User: A glutamate sits among tyrosine, leucine and valine side chains on a helix of acyl carrier protein from Streptosporangiaceae. How does this nanobody meet that surface?

Target: MQKFTLDDLKRVVGKCLGASEAAELTEESADTPFEKLGLDSLARYEVVTVIQEELRLPIPDDDVDQMATARMVLDYVNGRLAGVAP

Starting nanobody: EVQLVESGGGLVQAGESLRLSCAASGSISNFKILGWYRQPPGKQREGVAAILPGGTTLYAESVKGRFAISKANAKNTVYLQMNSLRPEDTAVYYCKVYIGNEFYWGQGTQVTVSS

In silico complex, binder last:
Amino acid sequence: MQKFTLDDLKRVVGKCLGASEAAELTEESADTPFEKLGLDSLARYEVVTVIQEELRLPIPDDDVDQMATARMVLDYVNGRLAGVAP
Amino acid sequence: EVQLVESGGGLVQAGESLRLSCAASGSISNFKILGWYRQPPGKQREGVAAILPGGTTLYAESVKGRFAISKANAKNTVYLQMNSLRPEDTAVYYCKVYIGNEFYWGQGTQVTVSS
Repeated sequence: MQKFTLDDLKRVVGKCLGASEAAELTEESADTPFEKLGLDSLARYEVVTVIQEELRLPIPDDDVDQMATARMVLDYVNGRLAGVAP
Repeated sequence: EVQLVESGGGLVQAGESLRLSCAASGSISNFKILGWYRQPPGKQREGVAAILPGGTTLYAESVKGRFAISKANAKNTVYLQMNSLRPEDTAVYYCKVYIGNEFYWGQGTQVTVSS
């Protein structure tokens, strides 16, 4: 299985930050900037660091800077897992 | 199995400095994330600063330029230097680390900044 889902992202956010932060991520909020959900850039980097460790998938900091929403994280990670390089 | 003990909190006046320490029970050289969080009164816990793999440091926007995170591997200790403290920095400060696919938290140290 090579798909990283919203549920996977919620699990990582819950692990990093907690259940109330994970609850902010829904299909309805997937395009909402993390900052509007109370998830600042530090939280974003921490979440992406855990994703890198769990999936053994290096993600450059410049790419993390571009991922402002849950959908962007999901699209990025799934693109990498599928082997599609931009 | 990793124990973290924060110290260095207290009551200070606005504009003063404090240094928080977080002593770990084991070597911190293999930790993947080393960080500080805080919980202001009546608010949710929020991130303050972190050291990521490769040594990159990150800060919450509200503390950039005032706070500095560092570590001393030989002492198994993470530090948070807090300068130019403001009343809104009042919170319980927690040390948090990531190793072995697990996060570990300290018990917290109170910082109170009076105007």

Model: That glutamate is target E46, numbering each chain sequentially rather than by an antibody scheme. Binder K96 forms a salt bridge with it, Y37 hydrogen-bonds to it and I33 rests against it. Nearby, binder CDR2 covers target Y45, while CDR3 reaches K15, C16, V50 and E53. All structures here, and all verdicts on whether binding rises, falls or holds, are computed rather than measured. Each trial is compared with the parent, the best design up to that point.

User: What does L58I+Y98V+F103Y do to the strength of the complex?

Model: It is predicted to weaken it greatly. In the parent, binder L58 lies against target Y45, Y98 against V50 and E53, and F103 against K15, C16 and V50. The variant has no reliable pose. Losing the ring at 98 may matter, but the swaps cannot be judged separately.

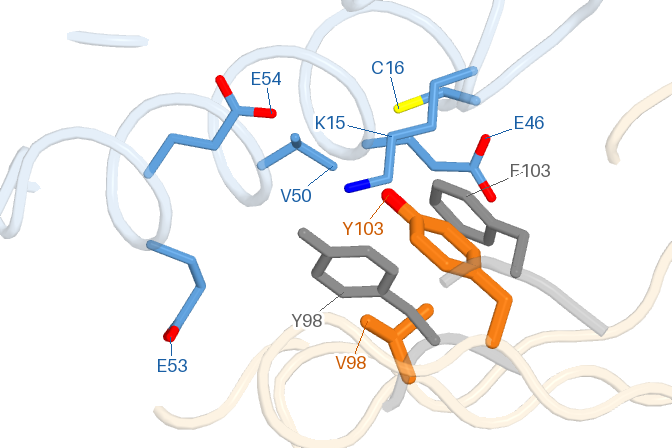
F103Y and Y98V near target K15, C16, V50 and E53, with old side chains gray, new ones orange and target residues blue. The close-ups each come from a single predicted structure, whose polar contacts are dashed; a bond that most other predictions lack is treated as absent in the text.

User: If you tried L58F+Y98A, what outcome for binding would you anticipate?

Model: A steep predicted decline, with no dependable placement. Alanine cannot span target V50 and E53 as tyrosine does, and phenylalanine at binder 58 might crowd target Y45.

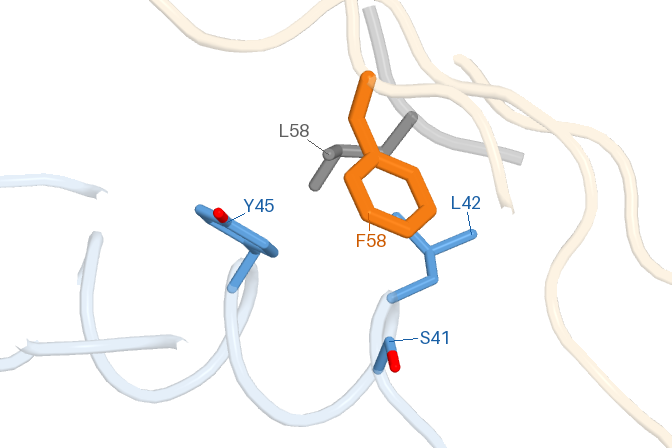
L58F beside target S41, L42 and Y45.

User: What's the likely effect of I33T+L52I+F103Y?

Model: Likely a large loss in binding. Binder I33 in CDR1 normally packs against target E46 and T49, and L52 against Y45. Added hydroxyls at 33 and 103 could be costly to bury, though the new pose is too uncertain to show it.

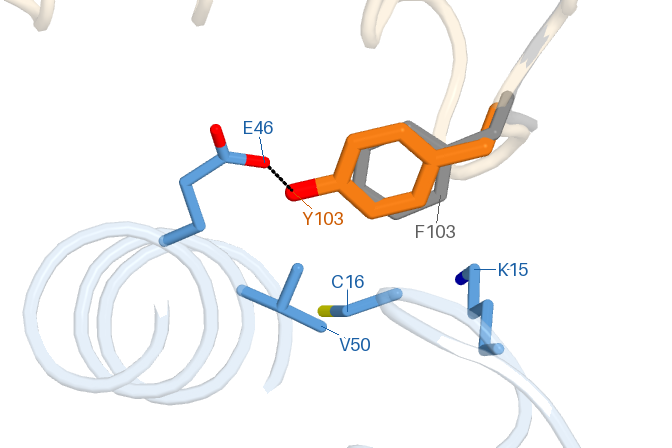
F103Y beside target K15, C16, E46 and V50.

User: Briefly: I33G+K96R and binding?

Model: Impairs it, in the prediction. Arginine keeps the lysine's salt bridge to target E46 and its hydrogen bond to the C16 backbone. Glycine gives up the packing on E46 and T49, and binder P53 also leaves T49. A new salt bridge from binder K32 to target E53 does not compensate. The missing side chain at 33 seems the likelier cause.

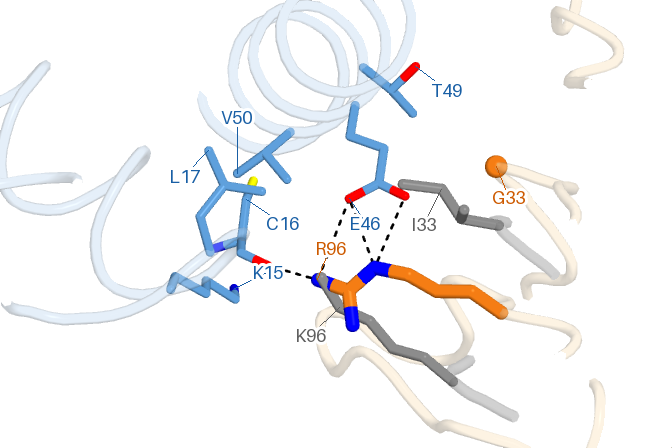
K96R and I33G near target C16, E46 and T49.

User: What does K32Y+L52D+K96M do to the complex?

Model: It weakens it sharply in the model, leaving no trustworthy pose. Methionine cannot form a salt bridge with target E46, aspartate puts a charge where leucine meets Y45, and tyrosine replaces the lysine beside acidic E53. Any of these could hurt.

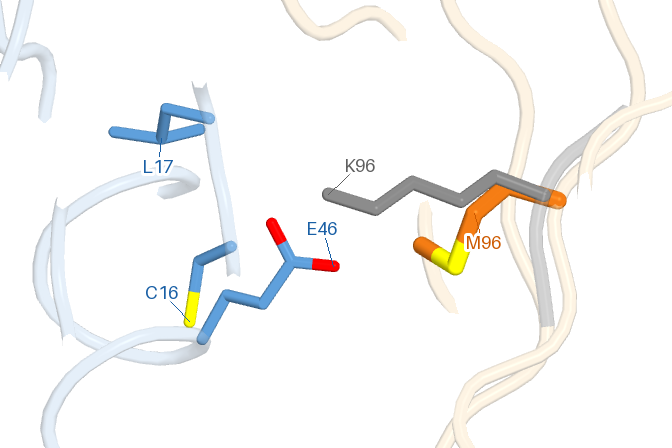
K96M laid onto the parent's pose, near target C16, L17 and E46.

User: If you tried I33K+T56N+K96N, what would you anticipate?

Model: A severe predicted decline. Binder T56 only grazes target D61, so it has little to lose. The other swaps move the positive charge near E46 from binder 96 to 33. No convincing pose results, suggesting that a nearby lysine may not substitute for a well-placed one.

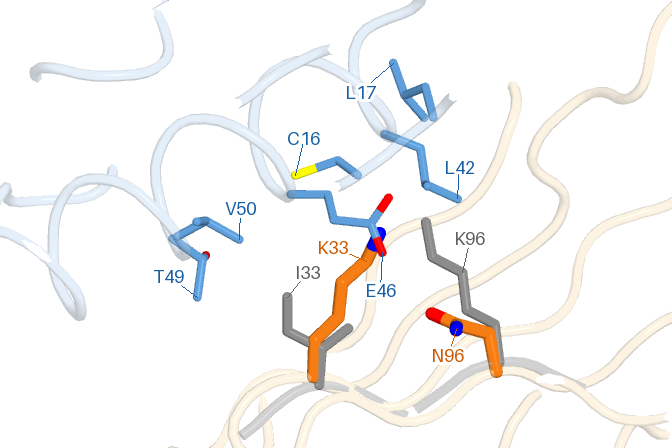
I33K and K96N laid onto the parent's pose, near target C16, E46 and T49.

User: What's the likely effect of I33T+K96Y?

Model: Likely a major loss, and the binder cannot be placed with confidence. Both positions face target E46. Threonine offers less nonpolar surface than isoleucine, and tyrosine lacks the charge for a salt bridge.

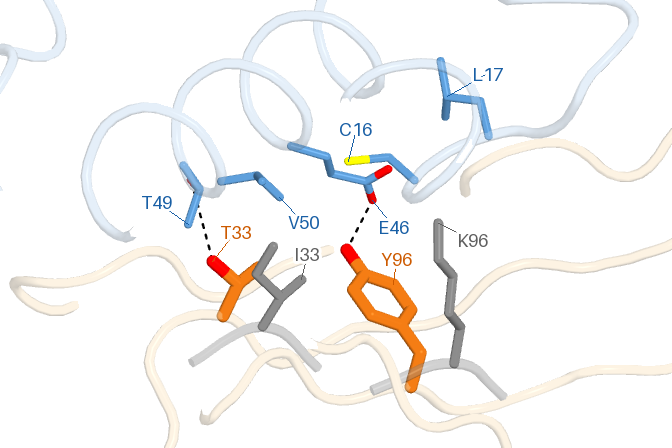
K96Y and I33T near target C16, E46 and T49.

User: Briefly: K32D+I33K?

Model: Predicted to impair binding badly, again without a credible pose. Aspartate may repel target E53, which binder K32 touches, and lysine puts a charge where I33 packs on E46 and T49. Keeping K96 is not enough here.

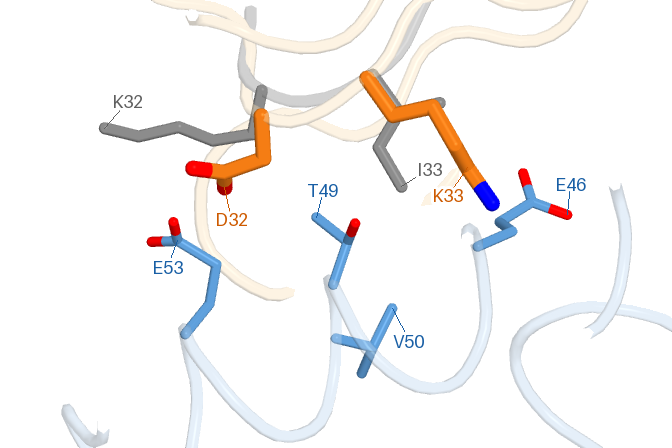
I33K and K32D laid onto the parent's pose, near target E46, T49 and E53.

User: What does N101L+F103D do to the strength of the complex?

Model: Nothing notable is predicted. Binder 101 trades a backbone hydrogen bond to target K15 for packing on E53 and E54. Aspartate at 103 makes no lasting contact where phenylalanine covered K15, C16 and V50, and binder K96 loses its bond to C16. A gain and a loss may be cancelling. The starting design remains the parent.

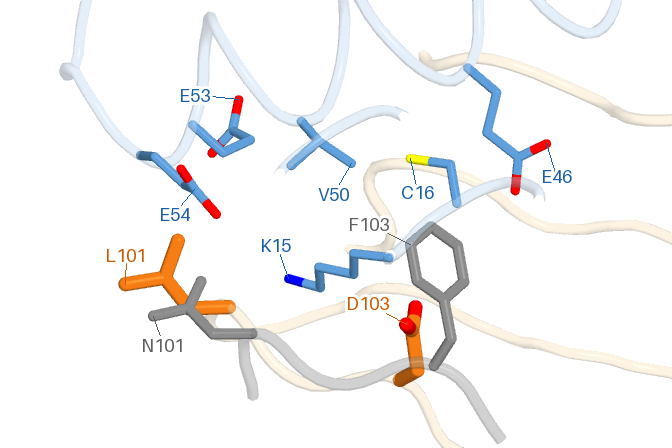
N101L and F103D near target K15, C16, V50, E53 and E54.

User: If you tried I33P+Y98G+F103Y, what would you expect?

Model: A large computed decline, with the pose unresolved. Glycine removes the ring lying on target V50 and E53, and proline may distort CDR1 beside E46 and T49. F103Y has now appeared in three poor variants, but never alone, so its own effect is unknown.

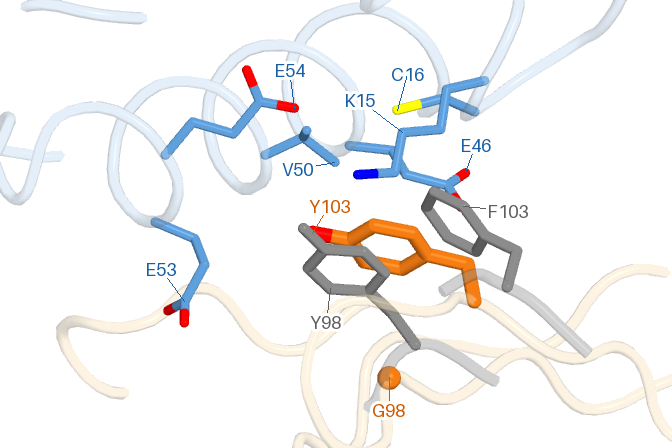
F103Y and Y98G near target K15, C16, V50 and E53.

User: What's the likely effect of L52I+N101L?

Model: Likely a gain in binding, and this becomes the parent. Binder I52 touches target Y45 just as leucine did. L101 keeps the backbone hydrogen bond to K15 and adds packing on E53 and E54, whose side chains have nonpolar stems beneath their charged tips. That added cover is a plausible explanation, although the swaps arrive together.

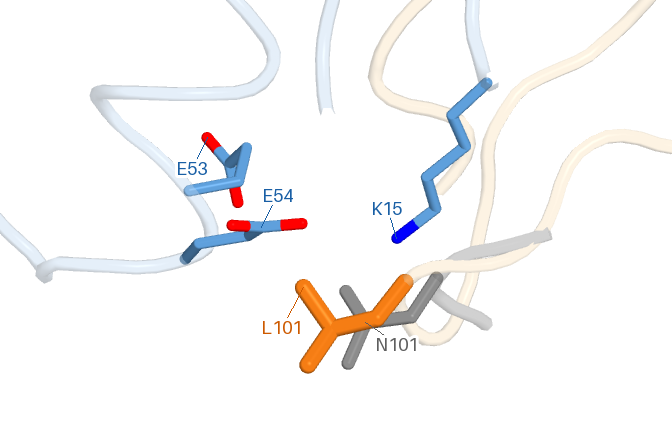
N101L beside target K15, E53 and E54.

User: Briefly: K32S+L101G and binding?

Model: Impairs it, by prediction. Glycine retains the backbone bond to target K15 but loses the packing on E53 and E54. Binder S32 hydrogen-bonds to target E53, and binder Q44 to target S20, yet these polar gains apparently fail to replace the leucine.

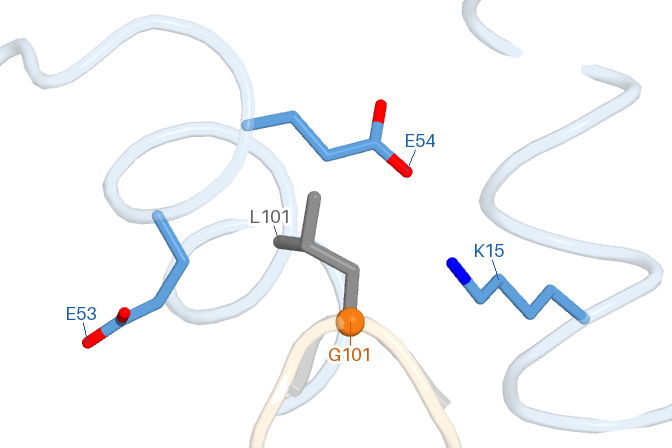
L101G beside target K15, E53 and E54.

User: What does L58I+L101H do to the complex?

Model: It weakens it in the model. Binder I58 keeps target Y45 and also reaches L42. Histidine at 101, like glycine, holds the K15 backbone bond but misses E53 and E54. That shared loss strengthens the case for leucine.

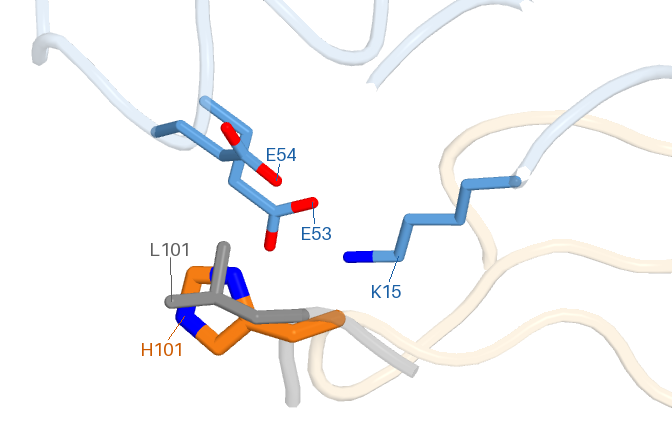
L101H beside target K15, E53 and E54.

User: If you tried I33Y+F103D, what would you anticipate?

Model: Essentially no predicted change, so the parent stays. Binder Y33 keeps target E46 and T49, adds Y45 and hydrogen-bonds to the L42 backbone, while binder Y98 gains a bond to E46. However, D103 again has no stable contact, K96 loses its bond to target C16, and T56 loses one it makes to D61 in this parent. The ring at 33 may be offsetting those losses.

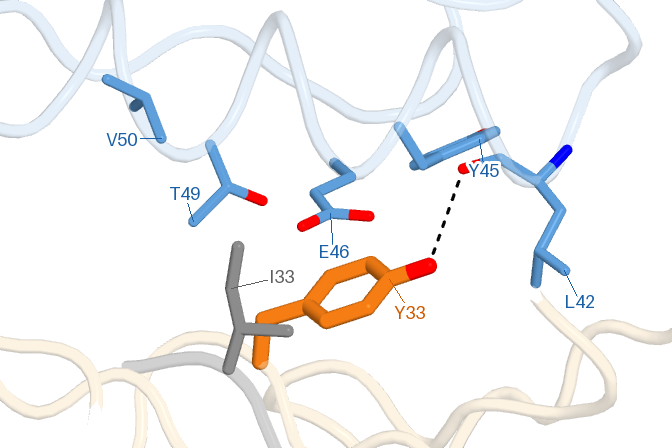
I33Y among target L42, Y45, E46 and T49.

User: What's the likely effect of I33F+T56L?

Model: Likely a gain, and both swaps carry forward. Binder F33 extends the packing from target E46 and T49 to L42 and Y45, this time with F103 still in place. L56 exchanges threonine's hydrogen bond to target D61 for contact with Y45. Better nonpolar cover around that tyrosine could explain the result.

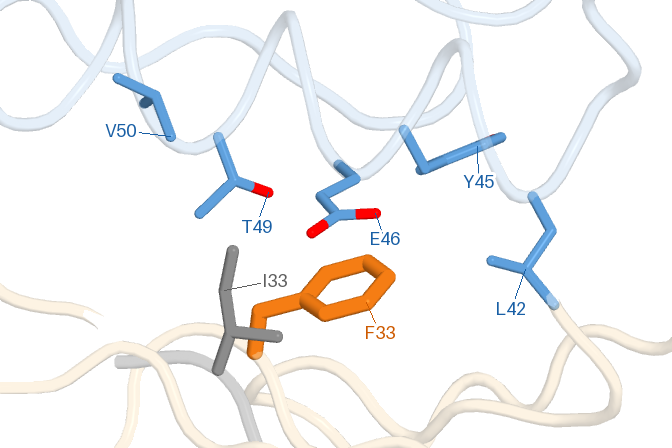
I33F among target L42, Y45, E46 and T49.

User: Briefly: K32A+P53K+G54T?

Model: Improves predicted binding, giving a new parent. Binder P53 and G54 in CDR2 had no persistent contacts. Now binder K53 forms a salt bridge with target E53, and binder T54 packs against and hydrogen-bonds to target D61. Binder A32 still touches target E53. F33 loses L42, Y45 and T49, so the new polar links seem to outweigh some lost packing.

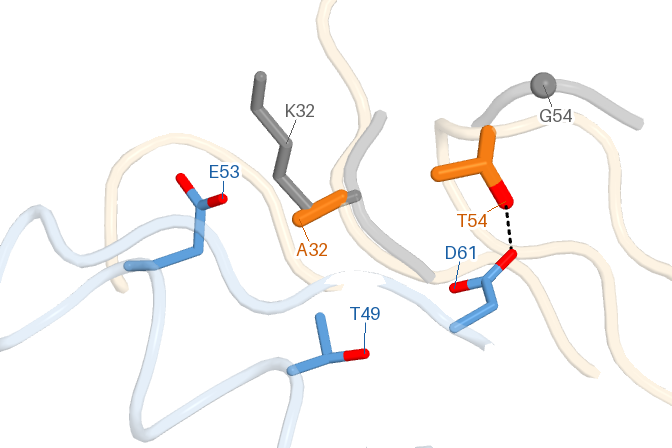
K32A and G54T near target T49, E53 and D61.

User: What does F33K+T54K+F103Q do to the strength of the complex?

Model: It is predicted to weaken it drastically, with no reliable pose. The swaps remove binder F33 from target E46, T54 from D61, and F103 from K15, C16, E46 and V50. Lysines might seem suited to these acids, but charge evidently cannot make up for the parent's fit in this combination.

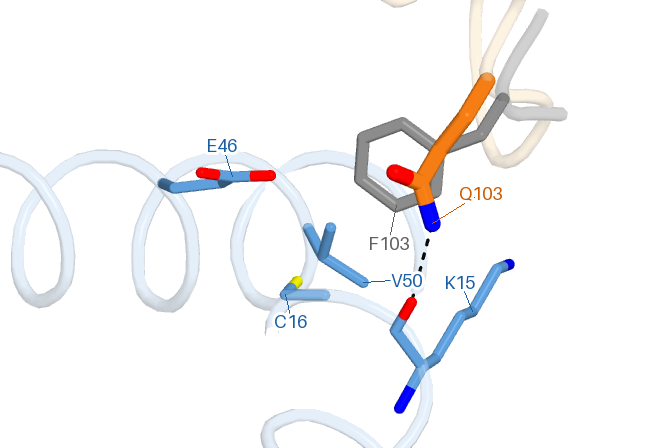
F103Q beside target K15, C16, E46 and V50.

User: If you tried L56I+L58Y+L101I, what would you anticipate?

Model: A steep predicted decline. Binder I56 keeps target D61 but loses Y45, and Y58 keeps Y45 but loses L42. I101 retains the K15 backbone bond without packing on E53 or E54. Binder I52 also slips off Y45, and T54 stops packing on D61. Isoleucine branches closer to the backbone than leucine, so shape probably matters as well as hydrophobicity.

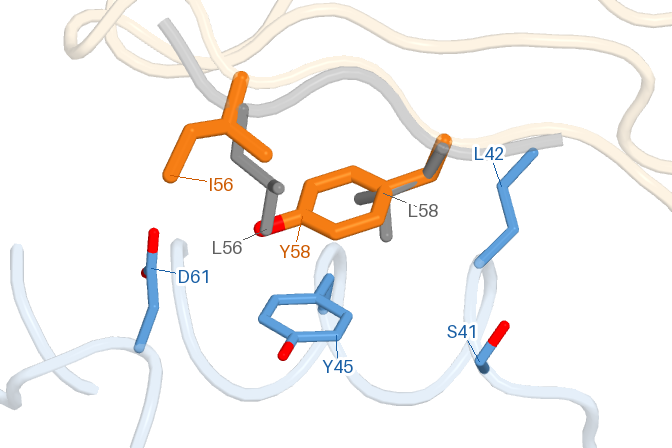
L58Y and L56I near target L42, Y45 and D61.

User: Which design comes out best overall?

Model: The one carrying K32A+I33F+L52I+P53K+G54T+T56L+N101L. It is predicted to bind far better than the start, with a confidently modelled interface.

Final nanobody: EVQLVESGGGLVQAGESLRLSCAASGSISNFAFLGWYRQPPGKQREGVAAIIKTGLTLYAESVKGRFAISKANAKNTVYLQMNSLRPEDTAVYYCKVYIGLEFYWGQGTQVTVSS

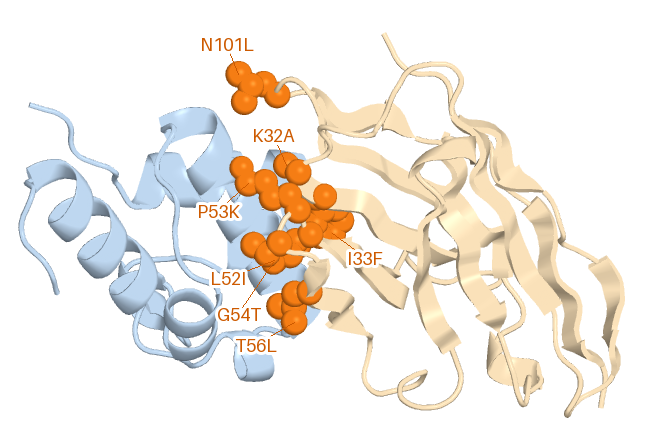
The final complex, with the target pale blue, the binder pale orange and side chains that differ from the start as orange spheres.

User: So what does this target want from a binder?

Model: The predictions favor a polar anchor surrounded by fitted packing. Target E46 takes a salt bridge from binder K96 and a hydrogen bond from Y37, with F33 alongside. Binder Y98 and F103 lay their rings over target V50 and its neighbors. Binder I52, L56 and L58 cover target Y45, and A50 joins L58 on target L42. At the edges, the favored design has leucine at 101 against target E53 and E54, lysine at 53 paired with target E53, and threonine at 54 bonded to target D61.

The predictions disfavor removing the positive charge at 96, shrinking Y98, putting glycine, proline, threonine or lysine at 33, and replacing L101 with glycine, histidine or isoleucine. Position 103 tolerates aspartate when other contacts grow, but brings no net gain that way. Since every trial combines swaps, these preferences are inferences from recurring patterns.